# Side-chain swaps in a nanobody against a DUF2853 protein

The target was a DUF2853 domain-containing protein from Rhizobiaceae.

Target sequence: MPAPNRLDLTGIHEKLPLLHAAGIVRPQFRETKQPGGLMTDYLADVQKYDSGADEAIVNKIVRHLGIALRNKDSSLVSATDPKELERVKEKWCEKKLGISGGDADTAIAATVKEMSADRSKSRVTFYYLVAKNLGKLQAL

Starting nanobody, numbered sequentially along the chain: QVQLVESGGALVQPGGSLRLSCAASGFTVSTYYARWYRQAPGKEREWVAGMTVDGRYTSYEDSVKGRFTISRDDARNTVYLQMNSLKPEDTAVYYCNVLGPREYWGQGTQVTVSS

Nothing here was measured in a laboratory: all structures and binding effects were computed predictions.

## T31D/T52I

Introducing T31D/T52I into the starting binder increased its predicted affinity, and this mutant became the incumbent, the design on which further swaps were made. In CDR2, T52 had rested against target N133, and I52 kept that contact while also reaching target A110. In CDR1, T31 had only grazed target G135, and D31 made no lasting contact. Elsewhere, binder Y37 gained a hydrogen bond to target D103, and binder Y57 gained packing against target T106 and A109.

Isoleucine is branched like threonine but larger and nonpolar, which plausibly suited the methyl group of A110. Because the swaps came together, however, neither could take sole credit.

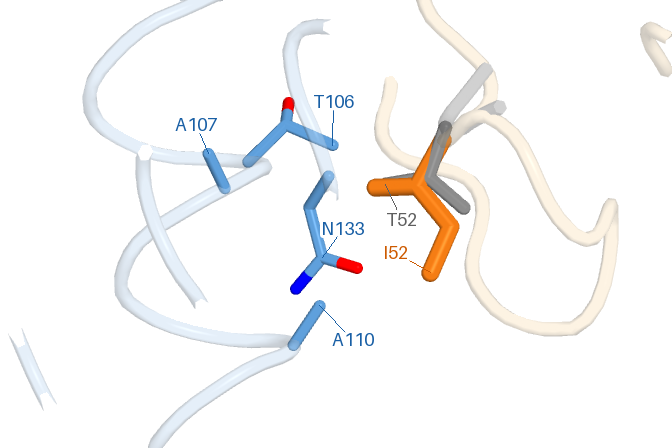
T52I beside target T106, A107, A110 and N133, with the old side chain in gray, the new one in orange and target residues in blue. Each close-up shows one of several predicted models, with close polar atoms joined by dashes; the text follows the consensus of the predictions, so the two can differ.

## R35Y/Y57F

In terms of predicted binding, R35Y/Y57F was a large step backward from the incumbent. R35 in CDR1 had formed a salt bridge with target D103, while Y57 in CDR2 had lain along the target's helical residues T106, A109, A110 and K113. The mutant could not be placed reliably, so its contacts were unknown. Losing the positive charge beside D103 was a plausible cause, but the missing hydroxyl at position 57 may also have mattered.

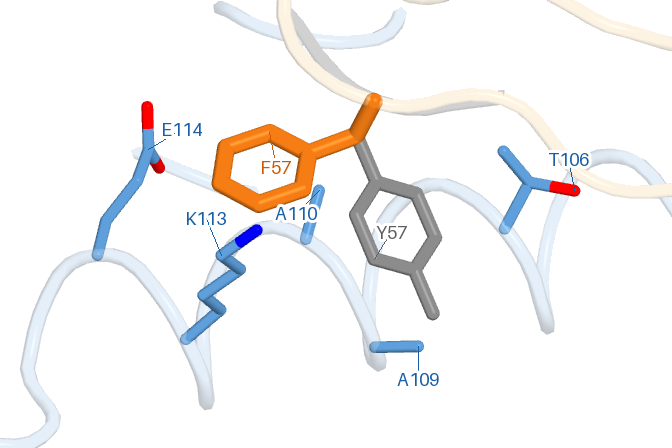
Y57F laid onto the incumbent's pose, with target T106, A109, A110, K113 and E114.

## V53W

Introduced into the incumbent, V53W was a severe setback for predicted binding. V53 in CDR2 had packed against target N133, and the two residues had shared a hydrogen bond between their backbones. With tryptophan there, no trustworthy arrangement of the complex emerged. A backbone hydrogen bond holds two chains close together, so there may have been too little room for the bulky indole ring.

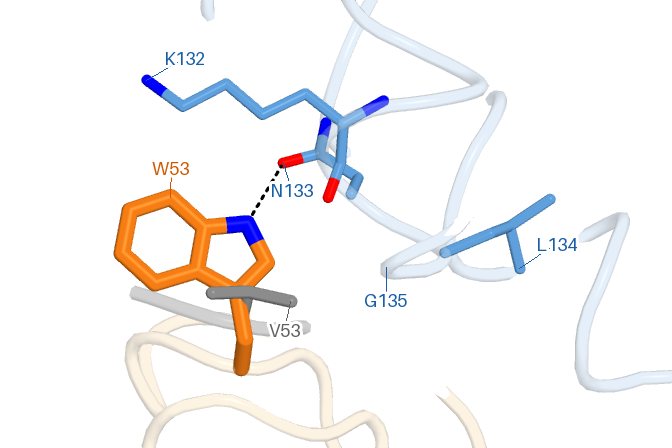
V53W with target K132, N133, L134 and G135.

## Y33G/G100D

The Y33G/G100D mutant was predicted to engage the target far less strongly than the incumbent did. Y33 in CDR1 had hydrogen-bonded to target D103 and pressed against D103, T106 and L134. The backbone of G100 in CDR3 had hydrogen-bonded to target K136.

Neither replacement held a steady contact. The binder shifted, and its L99 left target I99 and K136 for D103 and L134. Removing the ring probably emptied a central part of the interface, while aspartate may have disfavored a loop shape that glycine allowed. The two effects could not be separated.

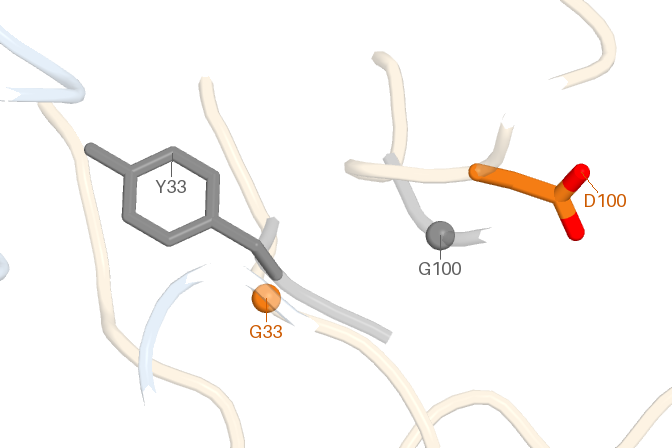
Y33G/G100D, with the old binder laid onto the new pose.

## Y33R

For Y33R, the computed result was a heavy loss of binding relative to the incumbent. The swap removed the tyrosine that had spanned target D103, T106 and L134, and the mutant had no dependable pose. Arginine might seem a natural partner for D103, but binder R35 already supplied that charge. A flexible, charged chain was probably a poor substitute for a flat ring that could both pack and donate a hydrogen bond.

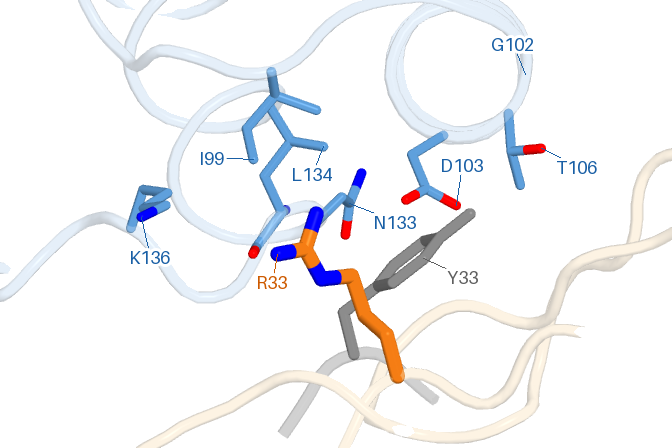
Y33R among target I99, G102, D103, T106, N133, L134 and K136.

## I52P/P101G

In the predictions, I52P/P101G appeared to compromise binding badly. P52 retained the isoleucine's contacts with target A110 and N133 and added T106. In CDR3, P101 had only brushed the target, whereas G101 formed a hydrogen bond from its backbone to that of target G135. Binder D54 also gained a backbone hydrogen bond to target N133.

Against these gains, binder W47 lost its packing on target G102, and binder Y57 came away from target T106 and A109. Those losses, or the altered flexibility of both loops, may have outweighed the new hydrogen bonds.

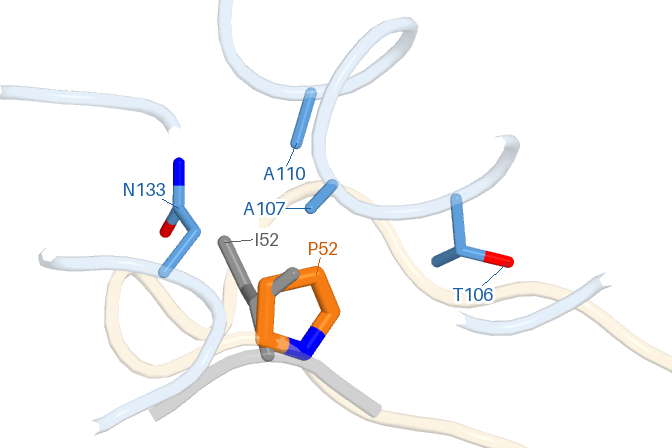
I52P with target T106, A107, A110 and N133.

## I52Q

Introducing I52Q sharply decreased the binder's predicted affinity. I52 had sat against target A110 and N133, while the glutamine mutant could not be positioned with confidence. As a lone swap, it showed that position 52 was sensitive in its own right. A polar amide on a longer, more flexible chain presumably matched the surface around A110 poorly.

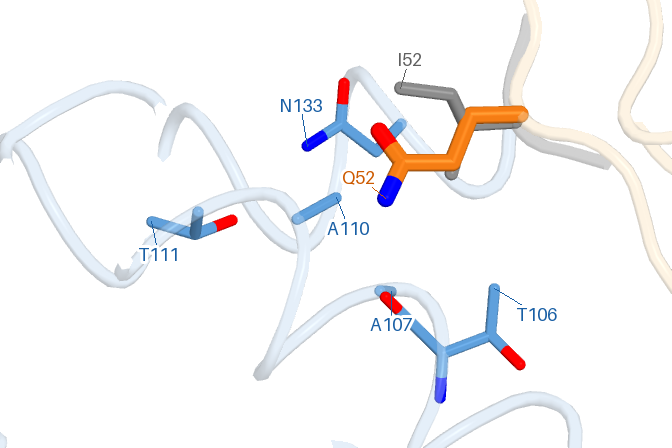
I52Q laid onto the incumbent's pose, with target T106, A107, A110, T111 and N133.

## V53A/G100S

For modelled binding, V53A/G100S was a step backward from the incumbent. A53 preserved the backbone hydrogen bond with target N133 but lacked the valine's packing against that residue. S100 only skimmed target K136, to which the backbone of G100 had been hydrogen-bonded, and the binder's pose changed. Each swap therefore gave up an interaction, and either could have caused the decline.

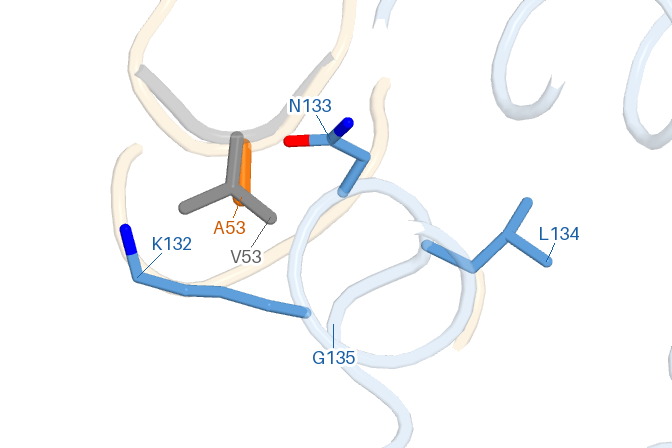
V53A with target K132, N133, L134 and G135.

## Y33L/I52V

Placed in the incumbent, Y33L/I52V was a major setback for predicted binding. L33 still touched target D103 and L134, but it lost the tyrosine's contact with T106 and had no hydroxyl to offer D103. V52 met target T106, A107 and N133 but did not reach A110.

The binder moved, its Y37 lost the hydrogen bond to target D103, and its Y57 lost packing on target T106 and A109. Nonpolar character at these two positions was apparently not enough without the reach or hydrogen bonding of the residues replaced.

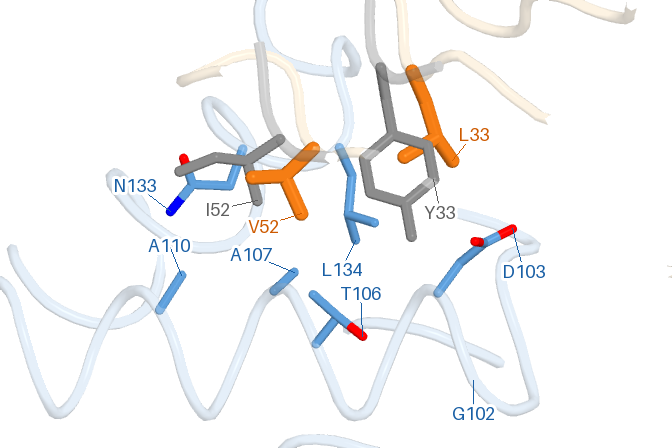
Y33L/I52V with target G102, D103, T106, A107, A110, N133 and L134.

## V53N

The V53N mutant was expected to hold the target much less strongly than the incumbent did. N53 hydrogen-bonded to the backbone of target K132, but the valine's backbone bond and packing with target N133 both disappeared. Together with the tryptophan and alanine mutants, this suggested that a compact, branched, nonpolar side chain best supported the pairing with N133.

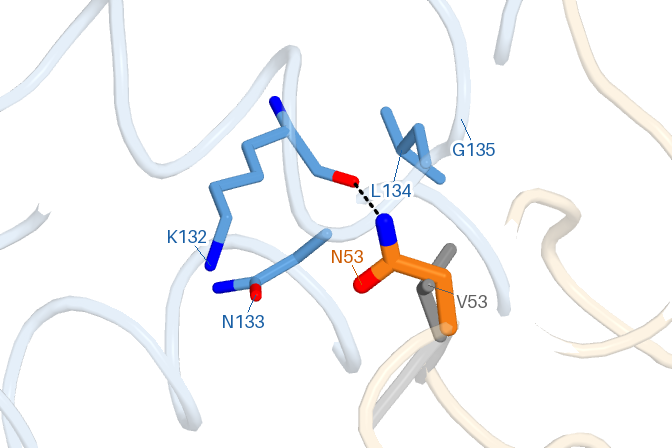
V53N with target K132, N133, L134 and G135.

## Y57M

With Y57M, predicted binding fell far below that of the incumbent. Methionine still covered target T106, A109 and A110, but not K113. Binder Y33 also lost its packing on target T106, and binder Y37 lost its hydrogen bond to target D103. A salt bridge gained between binder R56 and target E114 did not compensate. The broad, rigid tyrosine may have helped seat the binder along the helix, which would explain why its removal was felt at other positions.

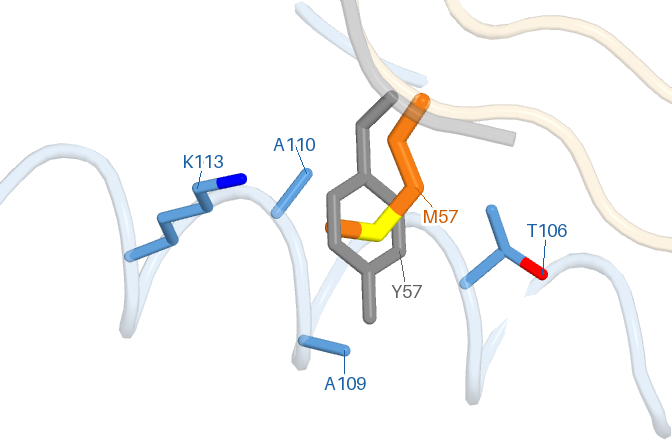
Y57M with target T106, A109, A110 and K113.

## R35V/I52N

By computation, R35V/I52N appeared to weaken binding greatly. Valine could not reproduce the salt bridge from R35 to target D103, and asparagine put a polar group where I52 had met target A110 and N133. No reliable structure was available to show new contacts. Either swap could have been responsible, since other mutants had already fared poorly with changes at each position.

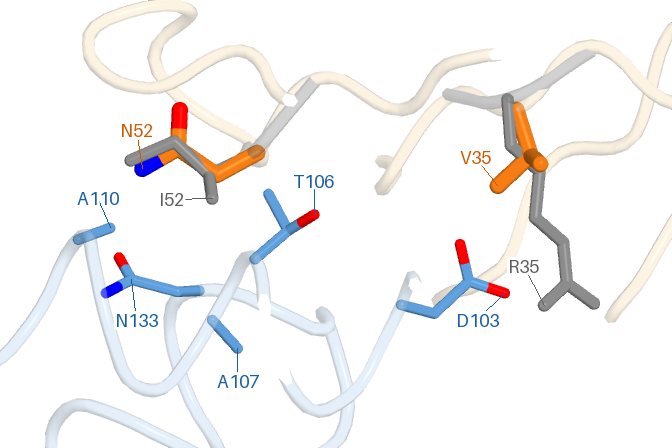
R35V/I52N laid onto the incumbent's pose, with target D103, T106, A107, A110 and N133.

## Y33K/R35G

Introducing Y33K/R35G lowered predicted affinity. G35 made no lasting contact, so the arginine's salt bridge to target D103 was gone. K33 formed its own bridge to D103 and, like the tyrosine before it, packed against target D103, T106 and L134. The pose shifted, and binder L99 also came against D103.

Keeping a positive charge on that aspartate may explain why this loss was milder than those of the other mutants lacking R35. Even so, lysine alone did not match tyrosine and arginine together.

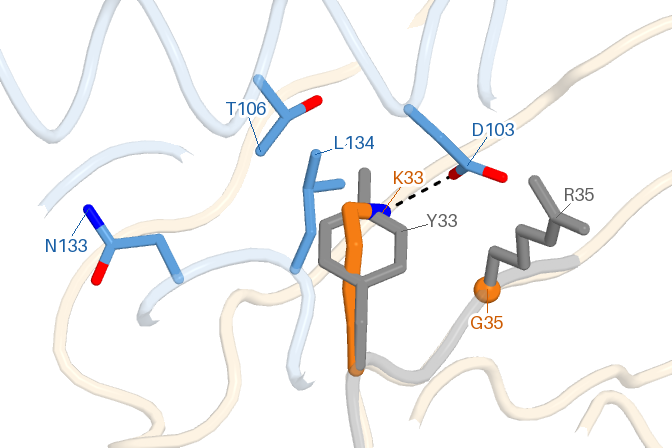
Y33K/R35G, with the old binder laid onto the new pose, beside target D103, T106, N133 and L134.

## Y33Q/I52M

In terms of computed binding, Y33Q/I52M was a long step back from the incumbent. It replaced both the ring that had lain against target D103, T106 and L134 and the branched chain that had met target A110 and N133. The mutant's placement was too uncertain to assign contacts. Both new side chains were more flexible and may have fitted these surfaces less well, though their shares of the loss were unresolved.

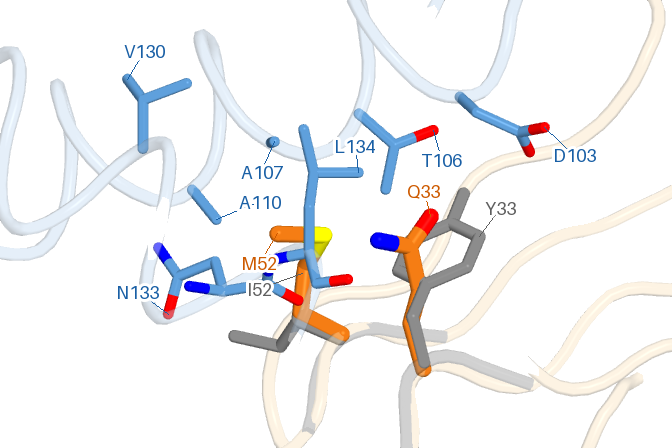
Y33Q/I52M laid onto the incumbent's pose, with target D103, T106, A107, A110, V130, N133 and L134.

## I52T/Y57A

Introduced into the incumbent, I52T/Y57A was a setback for predicted binding. Back at its starting threonine, position 52 kept target N133 but lost A110. A57 made only glancing contact with target T106 and A110, where tyrosine had covered the helix from T106 to K113.

As with Y57M, binder R56 gained a salt bridge to target E114, while binder Y33 lost packing on T106 and binder Y37 lost its bond to D103. The contacts did not explain why this double swap cost less than Y57M alone.

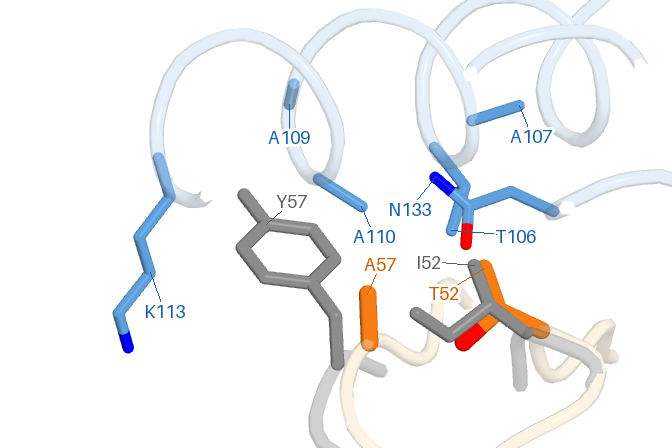
I52T/Y57A with target T106, A107, A109, A110, K113 and N133.

## T58S

The T58S mutant was predicted to engage the target more strongly than the incumbent did, and it became the new incumbent. T58 in CDR2 had made no steady contact, and S58 only grazed target T106, although the pose shifted. Direct contacts therefore did little to explain the gain. Position 58 lay between binder Y57 and S59, both of which touched T106, so removing a methyl group may have let this stretch settle more comfortably.

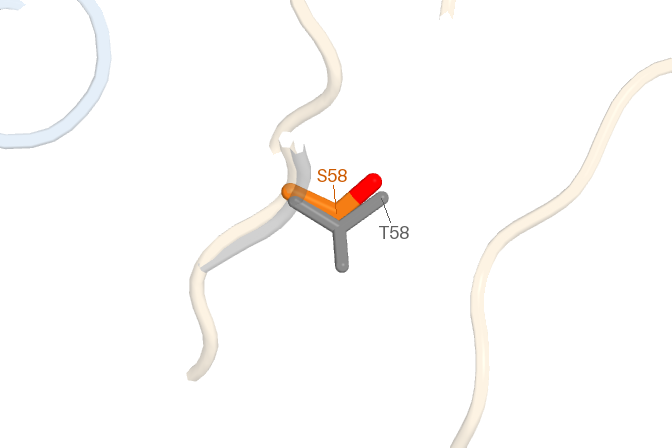
The T58S swap in close-up.

## I52M

For I52M, made on the incumbent carrying S58, the predicted result was a large loss of binding. Isoleucine had again been packed against target A110 and N133, whereas methionine gave no convincing pose. The two are nonpolar and similar in volume, so shape was the likely difference: isoleucine branches next to the backbone, while methionine is long and unbranched.

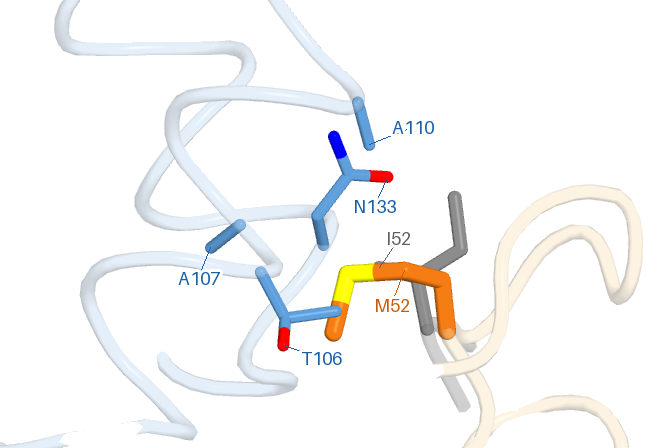
I52M with target T106, A107, A110 and N133.

## T31D/T52I/T58S

The best design overall carried T31D/T52I/T58S. It was predicted to bind far better than the starting nanobody, and its interface was modelled with confidence.

Final sequence: QVQLVESGGALVQPGGSLRLSCAASGFTVSDYYARWYRQAPGKEREWVAGMIVDGRYSSYEDSVKGRFTISRDDARNTVYLQMNSLKPEDTAVYYCNVLGPREYWGQGTQVTVSS

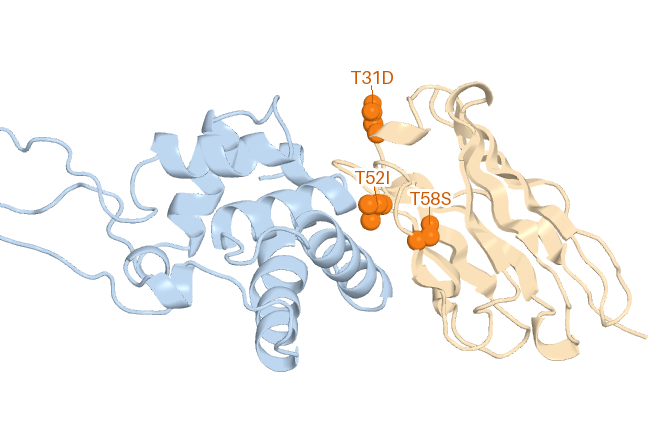
The whole final complex, with the target in pale blue, the binder in pale orange and the side chains changed by T31D/T52I/T58S as orange spheres.

## What this target wanted from a binder

The predictions favored a binder that surrounded target D103 with a salt bridge from R35 and hydrogen bonds from Y33 and the framework residues Y37 and W47. Tyrosine at 33 combined hydrogen bonding with broad packing, and every mutant replacing it fell short. A positive charge at 35 also looked valuable, although R35 was never swapped alone.

Along the target helix from T106 to K113, the predictions favored binder Y57 as a broad ring and I52 as a branched, nonpolar side chain reaching both A110 and N133. Binder S59 hydrogen-bonded to target T106, and serine was preferred to threonine next door at 58. Binder V53 supplied compact packing and backbone pairing with target N133, while binder L99 rested on target I99 and K136.

The changes to avoid, by these predictions, were polar or unbranched side chains at binder position 52, bulky or polar ones at 53, and removal of the tyrosine at 33 or 57. Keeping binder G100 and P101 was the cautious choice, as they were changed only in losing double mutants. A new hydrogen bond or salt bridge did not rescue any mutant that disturbed the established contacts.